Shaping a minibinder against a cupin domain

The target, a cupin domain-containing protein from a Trueperaceae bacterium: MSLTRYDLAAAFAPSESGASRKLLISAPGLKVLYLSLMPGQGMPVHNHPGCTVTIQGMVGEATVWLEGEAHRLTSQELVTFSGELSVSPRNLSDAPAGVLISLVEAPMSTP

The starting binder, 80 residues long: SEEEKKLFEELKKYLFVVFSLFFYRVEDEKLEKISKLVAEKMFGKYFYDLYEKGMSSEEFFEKYKDEILSLFKYYEKKLN

Predicted starting complex, target first:
């Protein structure tokens, strides 16, 4: 039995040179990453087929564009949606923002 | 030049982060290699667009999205 501990405050690492991504967990069927964004930074529209996605606000305010609709996300807020949907996380605020993203694959069907 | 080196590193870093989200199943080591190869292939267009026209990295990505993603898939296959 083992426990791996992650310091999320230390994962927050916004950079003037571009969006910052830290991969915290990479396990079968699970990816957890920290995305840090200075004002005006974001990710182009993409999706994660086969996943359930969660995005948790950690620092500041992010805007999650989901299928072209804006959803503001601040600390202590969590959203979940199908990975089939198109998403673009962005920082439209005037302060640094951080979000924790989980990508969870559907379990295989048991015969 | 130093300016060219800075712009190349900016493109490579930008592509790494974008690819890590778009192709989340690919391991970081391979993402880094592919990001460098794609950045090398696209750098002439990138230098022209950013340096001469002031185009942002995201604007560049949107302009050449299909070519950039096709190069990713090409190098992903080549590195297997």
């Amino acid at each position: 039995m083992s426990l791996t501990r992650y310091d999320l405050a230390a994962a927050f690492a916004p950079s003037e040179s571009g969006a910052s991504r830290k991969l915290l967990i990479s396990a079968p069927g699970l990816k957890v990453l920290y995305l840090s964004l200075m004002p005006g930074q974001g990710m182009p529209v993409h999706n994660h087929p086969g996943c359930t996605v969660t995005i948790q606000g950690m620092v500041g305010e992010a805007t999650v564009w989901l299928e072209g609709e804006a959803h503001r996300l601040t600390s202590q807020e969590l959203v979940t949606f199908s990975g089939e949907l198109s998403v673009s996380p962005r920082n439209l605020s005037d302060a640094p923002a951080g979000v924790l993203i989980s990508l969870v694959e559907a379990p295989m069907s048991t015969p | 030049s130093e300016e060219e080196k800075k712009l190349f590193e900016e493109l490579k870093k930008y592509l790494f982060v974008v690819f890590s989200l778009f192709f989340y199943r690919v391991e970081d080591e391979k993402l880094e290699k592919i990001s460098k190869l794609v950045a090398e292939k696209m750098f002439g267009k990138y230098f022209y667009d950013l340096y001469e026209k002031g185009m942002s990295s995201e604007e560049f990505f949107e302009k050449y999205k299909d070519e950039i993603l096709s190069l990713f898939k090409y190098y992903e296959k080549k590195l297997n």

The site combines target strands carrying Arg21, Lys31, Leu33 and Leu103 with loops carrying Met43 through Cys51 and Glu105. The binder meets it with its first helix, the following loop and parts of two other helices. All structures and effects here are computed, not measured.

Each variant is compared with the template, the best design so far. Mutated residues belong to the binder, and the partners they touch belong to the target.

Q: Arg25 hydrogen-bonds to the Pro49 backbone and pairs with Glu105, Asp28 pairs with Arg21, and Glu62 grazes Pro44. Is R25N/D28Y/E62W predicted to at least match the template?

A: No, it falls far short, with no reliable placement. Removing both salt bridges is a plausible cause.

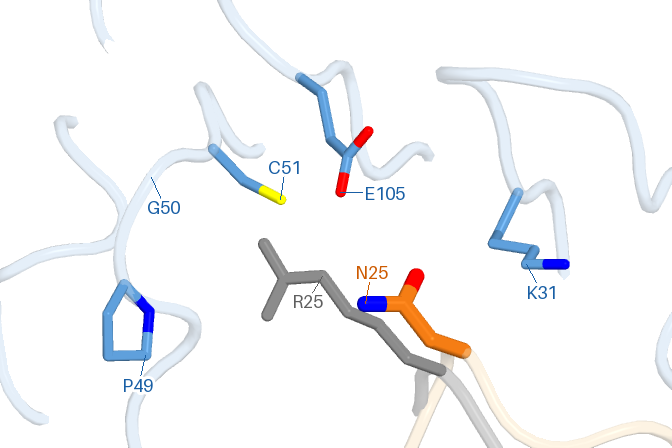
R25N near target Pro49 and Glu105, with the old side chain gray, the new one orange and target residues blue. These views use one predicted model apiece and draw its polar contacts as dashes; some don't hold up in repeat predictions, and the text doesn't count them.

Q: Does R25E/F61Q, changing that loop arginine and the third-helix ring resting on Pro44, tighten the modelled grip?

A: Seemingly not; it loosens sharply, and the pose is uncertain. Glutamate may repel target Glu105, while glutamine offers the proline less nonpolar surface.

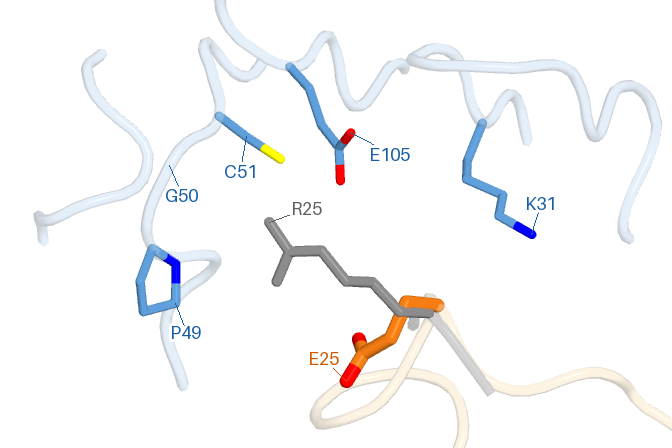
R25E laid onto the earlier pose, near target Pro49 and Glu105.

Q: In the first helix, Lys13 has no steady partner, Leu21 nestles against Leu33, Met43 and His46, and Phe22 covers Pro44 and His46. Should K13V/L21A/F22M stick better?

A: No, predicted binding is far worse, without a trustworthy pose. Alanine probably leaves the leucine's hydrophobic niche underfilled.

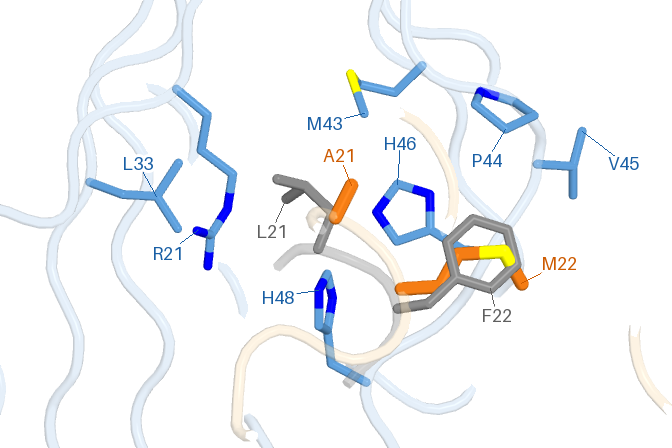
L21A and F22M near target Leu33, Met43, Pro44 and His46.

Q: Does L21I/L31D/F61E leave predicted binding unchanged? It alters the same leucine, a second-helix leucine brushing Arg21, and the ring on Pro44.

A: No, it drops steeply, and no dependable complex emerges. Isoleucine's branching may fit poorly, or the new acids may disturb the binder's own packing.

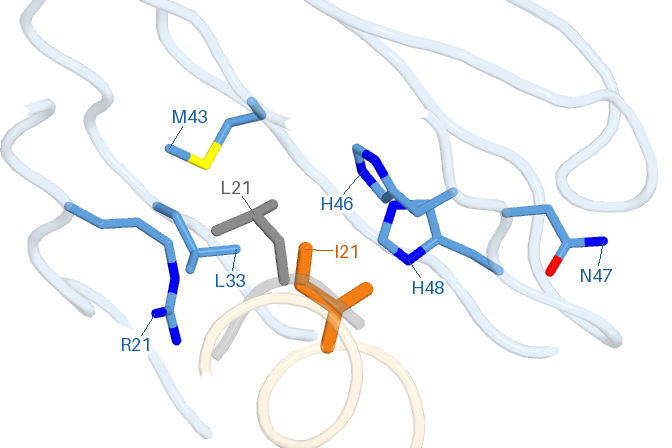
L21I near target Leu33, Met43 and His46.

Q: Loop residue Tyr24 lies against His48, Cys51 and Leu103 and hydrogen-bonds to the Pro49 backbone; Glu3 and Phe60 lack steady partners. Does E3K/Y24H/F60L meet the template's predicted standard?

A: Yes, and surpasses it, becoming the template. Binder His24 still touches His48 and Leu103, now hydrogen-bonding to His48 and, through its backbone, Lys31. The smaller polar ring may suit this partly polar spot, although binder Leu21 loses its backbone bond to His48. The other mutations make no steady contact but could contribute indirectly.

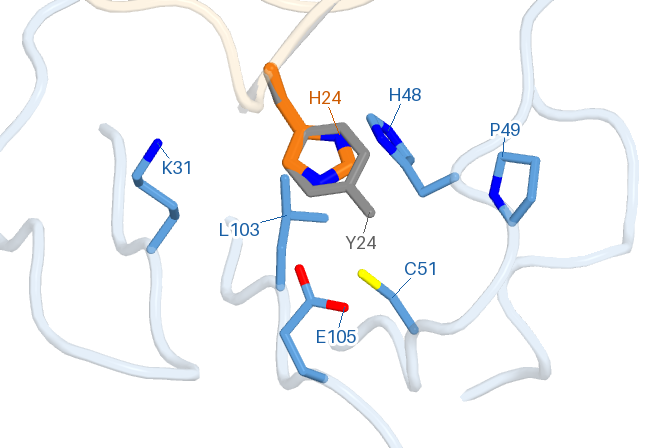
Y24H among target Lys31, His48 and Leu103.

Q: Is F22V/H24E expected to hold more tightly, replacing the ring on Pro44 and His46 and the newly installed histidine?

A: Seemingly not; the grip is far weaker and the pose unresolved. Valine has less reach, and glutamate may be unwelcome near target Glu105.

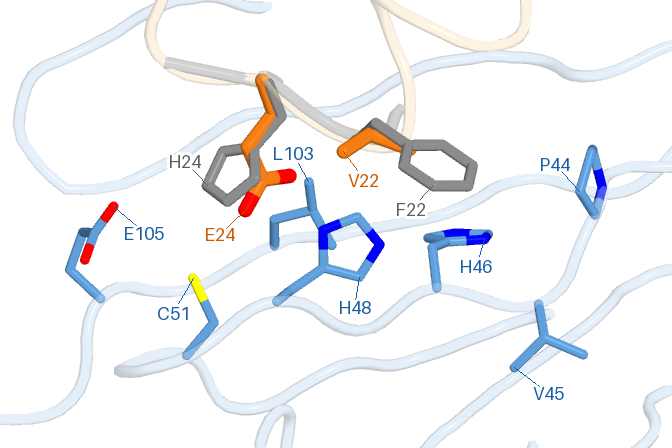
F22V and H24E laid onto the earlier pose, near target Pro44, His46, His48 and Glu105.

Q: Does R25Y/D28E, changing the partners of target Glu105 and Arg21, improve predicted binding?

A: No, it makes it much worse, with no convincing placement. Since position 28 keeps its charge, the lost arginine is the likelier culprit, though the longer acid could also misfit.

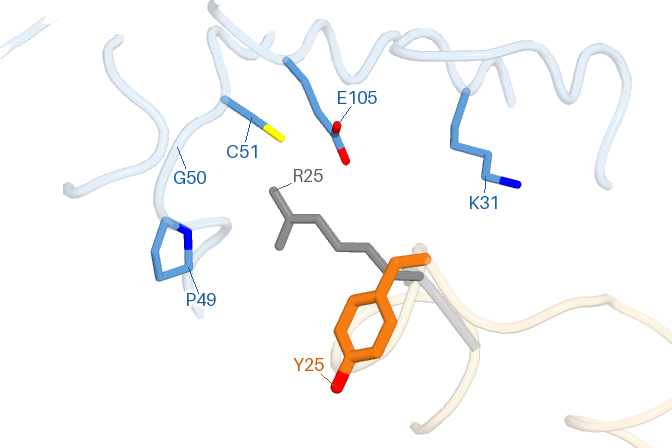
R25Y near target Pro49 and Glu105.

Q: Tyr14 skims Pro44, Phe22 covers Pro44 and His46, and Arg25 pairs with Glu105. Does Y14W/F22P/R25Y leave computed binding where it is?

A: No, it plunges, and the pose is doubtful. Proline may distort the helix end, compounding the missing salt bridge.

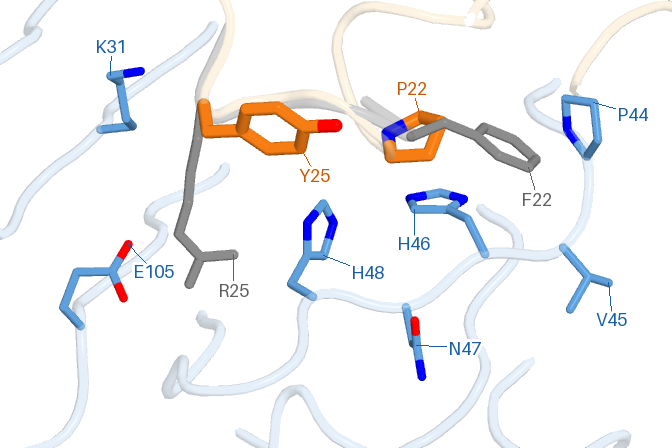
F22P and R25Y laid onto the earlier pose, near target Pro44, His46 and Glu105.

Q: Is L21D/R25E predicted to be at least as good, with acids replacing the leucine against Leu33, Met43 and His46 and the arginine beside Glu105?

A: No, it falls well below, without a credible pose. Burying one charge and setting another beside a like charge are both probably costly.

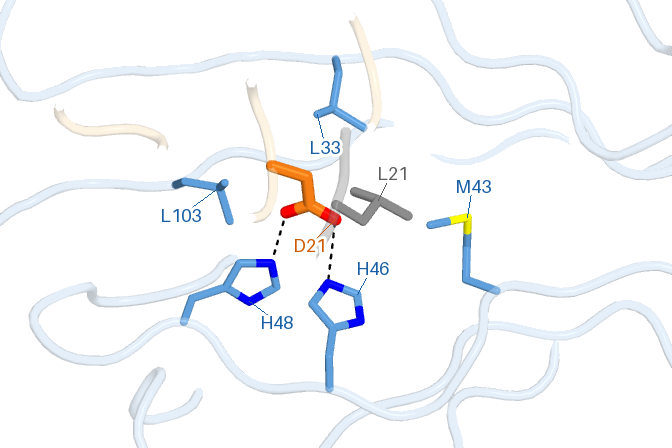
L21D near target Leu33, Met43 and His46.

Q: First-helix Val17 touches Ala19, Arg21 and Met43, and Asp28 pairs with Arg21. Does V17L/D28L strengthen the modelled hold?

A: Seemingly not; it weakens greatly, leaving the placement uncertain. Leucine may crowd position 17, and cannot form a salt bridge at 28.

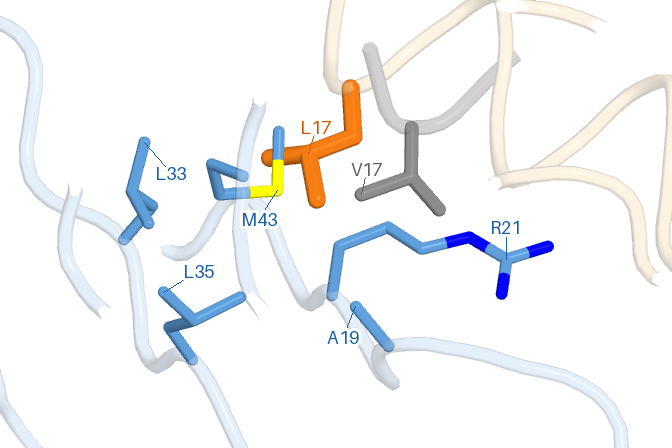
V17L near target Ala19, Arg21 and Met43.

Q: Val18, in the first helix, rests on Met43 and Pro44, while Asp66 has no steady partner. Should V18S/D66E stick better?

A: Yes, predicted binding improves, and this becomes the template. Ser18 keeps only Pro44, and Glu66 makes no steady contact. Binder Lys13 gains a hydrogen bond to the Gly18 backbone, Tyr14 settles against Pro44, and Leu21 regains its bond to His48, while Val17 leaves Ala19. The smaller serine may let the helix seat differently, though neither mutation is tried alone.

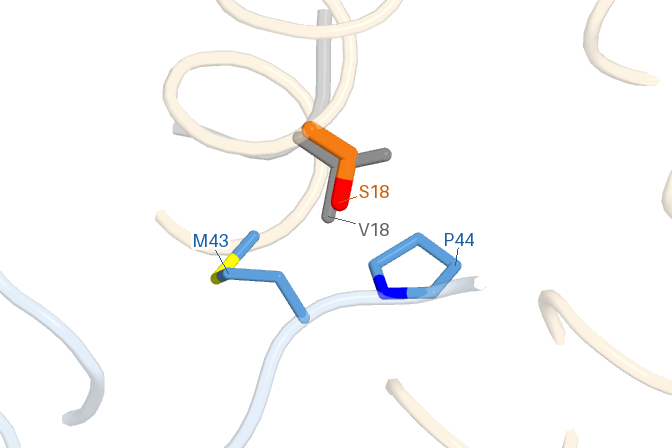
V18S beside target Met43 and Pro44.

Q: Binder Ser20 leans on Arg21, and Glu62 grazes Pro44 and Val45. Does S20D/E62D leave predicted binding unchanged?

A: No, it goes down. Asp20 forms salt bridges with Arg21 and Lys31, and binder Lys13 bonds to target Ser20. However, Asp62 has no steady partner, binder Leu21 loses Leu33, and Lys65 loses its bond to the Val45 backbone. The new charge pairs apparently fail to repay those losses.

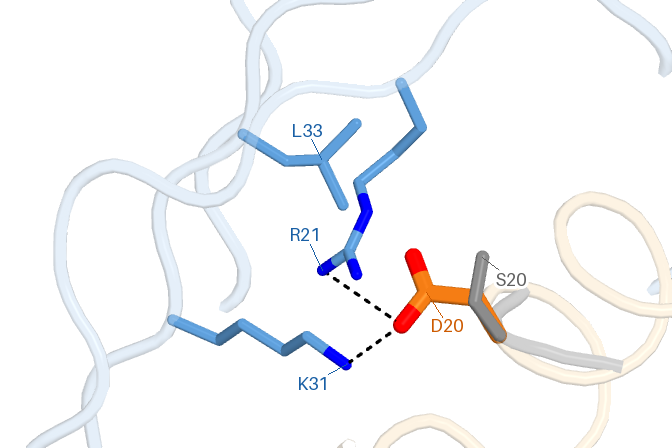
S20D near target Arg21, Lys31 and Leu33.

Q: Lys36 and Phe72, in the second and third helices, have no steady target contact. Does K36F/F72Y at least equal the template in prediction?

A: Yes, it roughly matches it, and the template stays. Neither new ring engages the target, and binder Lys65 loses its Val45 bond at little apparent cost.

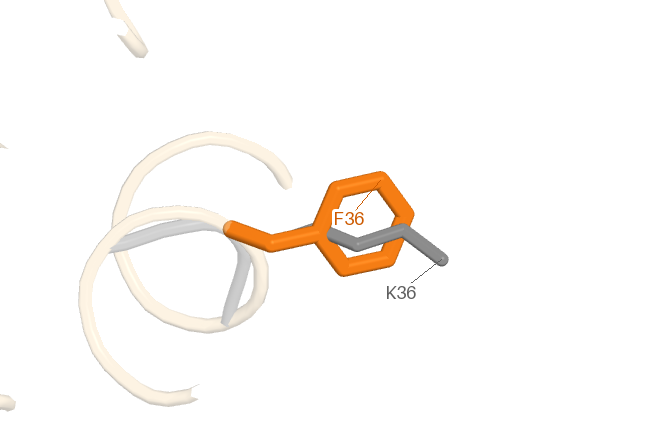
K36F, with no target residue close enough to draw.

Q: Glu10 brushes Ser17, Phe22 now covers Pro44, Val45 and His46, and Lys36 has no partner. Is E10A/F22M/K36F expected to grip harder?

A: Seemingly not; the grip stays similar, and the template is kept. Ala10 still brushes Ser17, Met22 retains only His46, Phe36 stays clear, and binder Lys13 now touches target Ser20. Methionine appears tolerable, which points toward L21A or K13V in the earlier K13V/L21A/F22M loss.

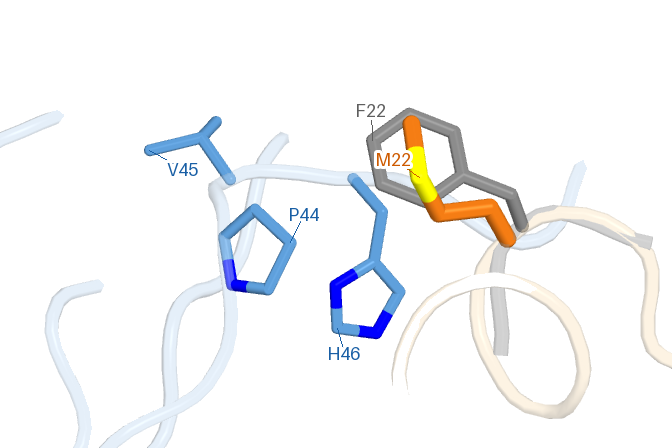
F22M beside target Pro44, Val45 and His46.

Q: His24 bonds to Lys31 and His48, and Arg25 to Pro49 and Glu105. Does H24Y/R25D improve modelled binding?

A: No, it is far worse. Tyr24 lies against His48, Cys51 and Leu103 without the histidine's hydrogen bonds, and Asp25 sits close to Glu105. Since tyrosine supports a pose in the starting binder, charge repulsion probably does much of the damage.

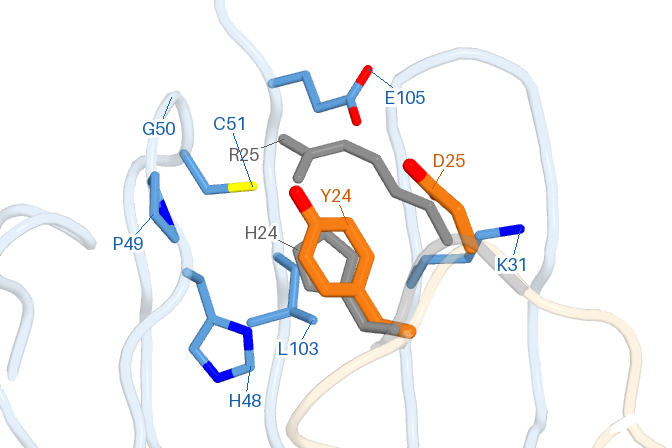
H24Y and R25D near target His48, Cys51, Leu103 and Glu105.

Q: Val17 touches Arg21 and Met43, while His24 touches His48 and Leu103. Does V17I/H24F leave predicted binding unchanged?

A: No, it falls sharply, and the binder adopts a different pose. Ile17 keeps only Arg21, while Phe24 meets Gly29, Lys31, Cys51 and Glu105. Phenylalanine's inability to hydrogen-bond to His48, or extra bulk at 17, could explain the shift.

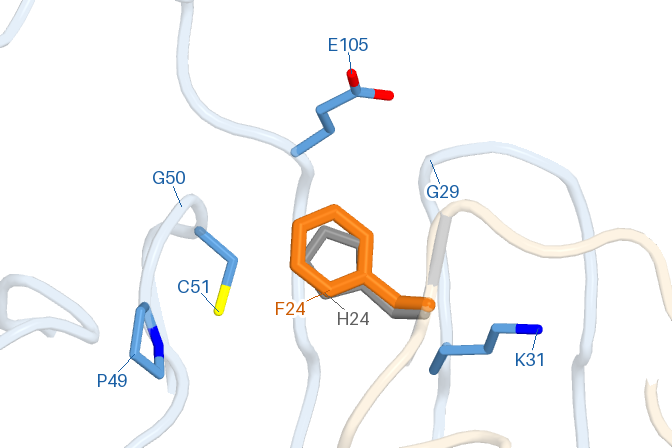
H24F near target Gly29, Lys31, Cys51 and Glu105, with the old binder laid onto the new pose.

The best design carries E3K, V18S, Y24H, F60L and D66E, and is predicted to bind far better than the start, with a confidently modelled interface: SEKEKKLFEELKKYLFVSFSLFFHRVEDEKLEKISKLVAEKMFGKYFYDLYEKGMSSEELFEKYKEEILSLFKYYEKKLN

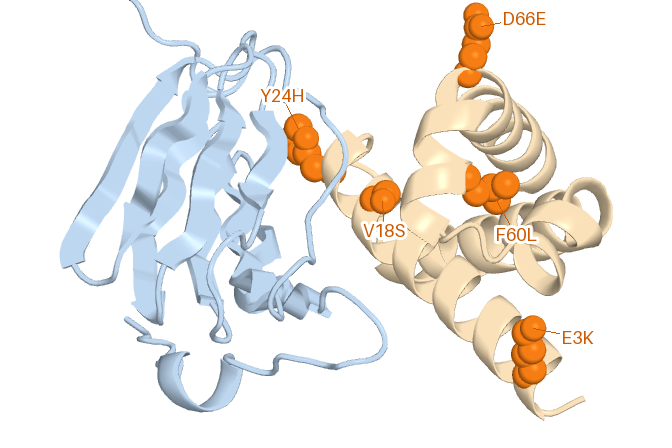
The final complex, with the target pale blue, the binder pale orange and changed side chains as orange spheres.

Because mutations come in groups, each position's preference is an inference. The predictions favor a hydrophobic center, with binder Leu21 against target Leu33, Met43 and His46, and a compact Val17 beside it. Target Pro44 is covered by binder Tyr14, Phe22, Phe61 and a small Ser18, with methionine tolerated at 22. Position 24 favors histidine, a ring that can hydrogen-bond to target His48.

Around that center, the predictions favor complementary charges: binder Arg25 with target Glu105, Asp28 with Arg21, and Glu58 with Arg90, though that last pair is never varied. They argue against acids at binder positions 21, 24 and 25, larger side chains at 17, proline at 22, and extra salt bridges gained at the expense of central packing.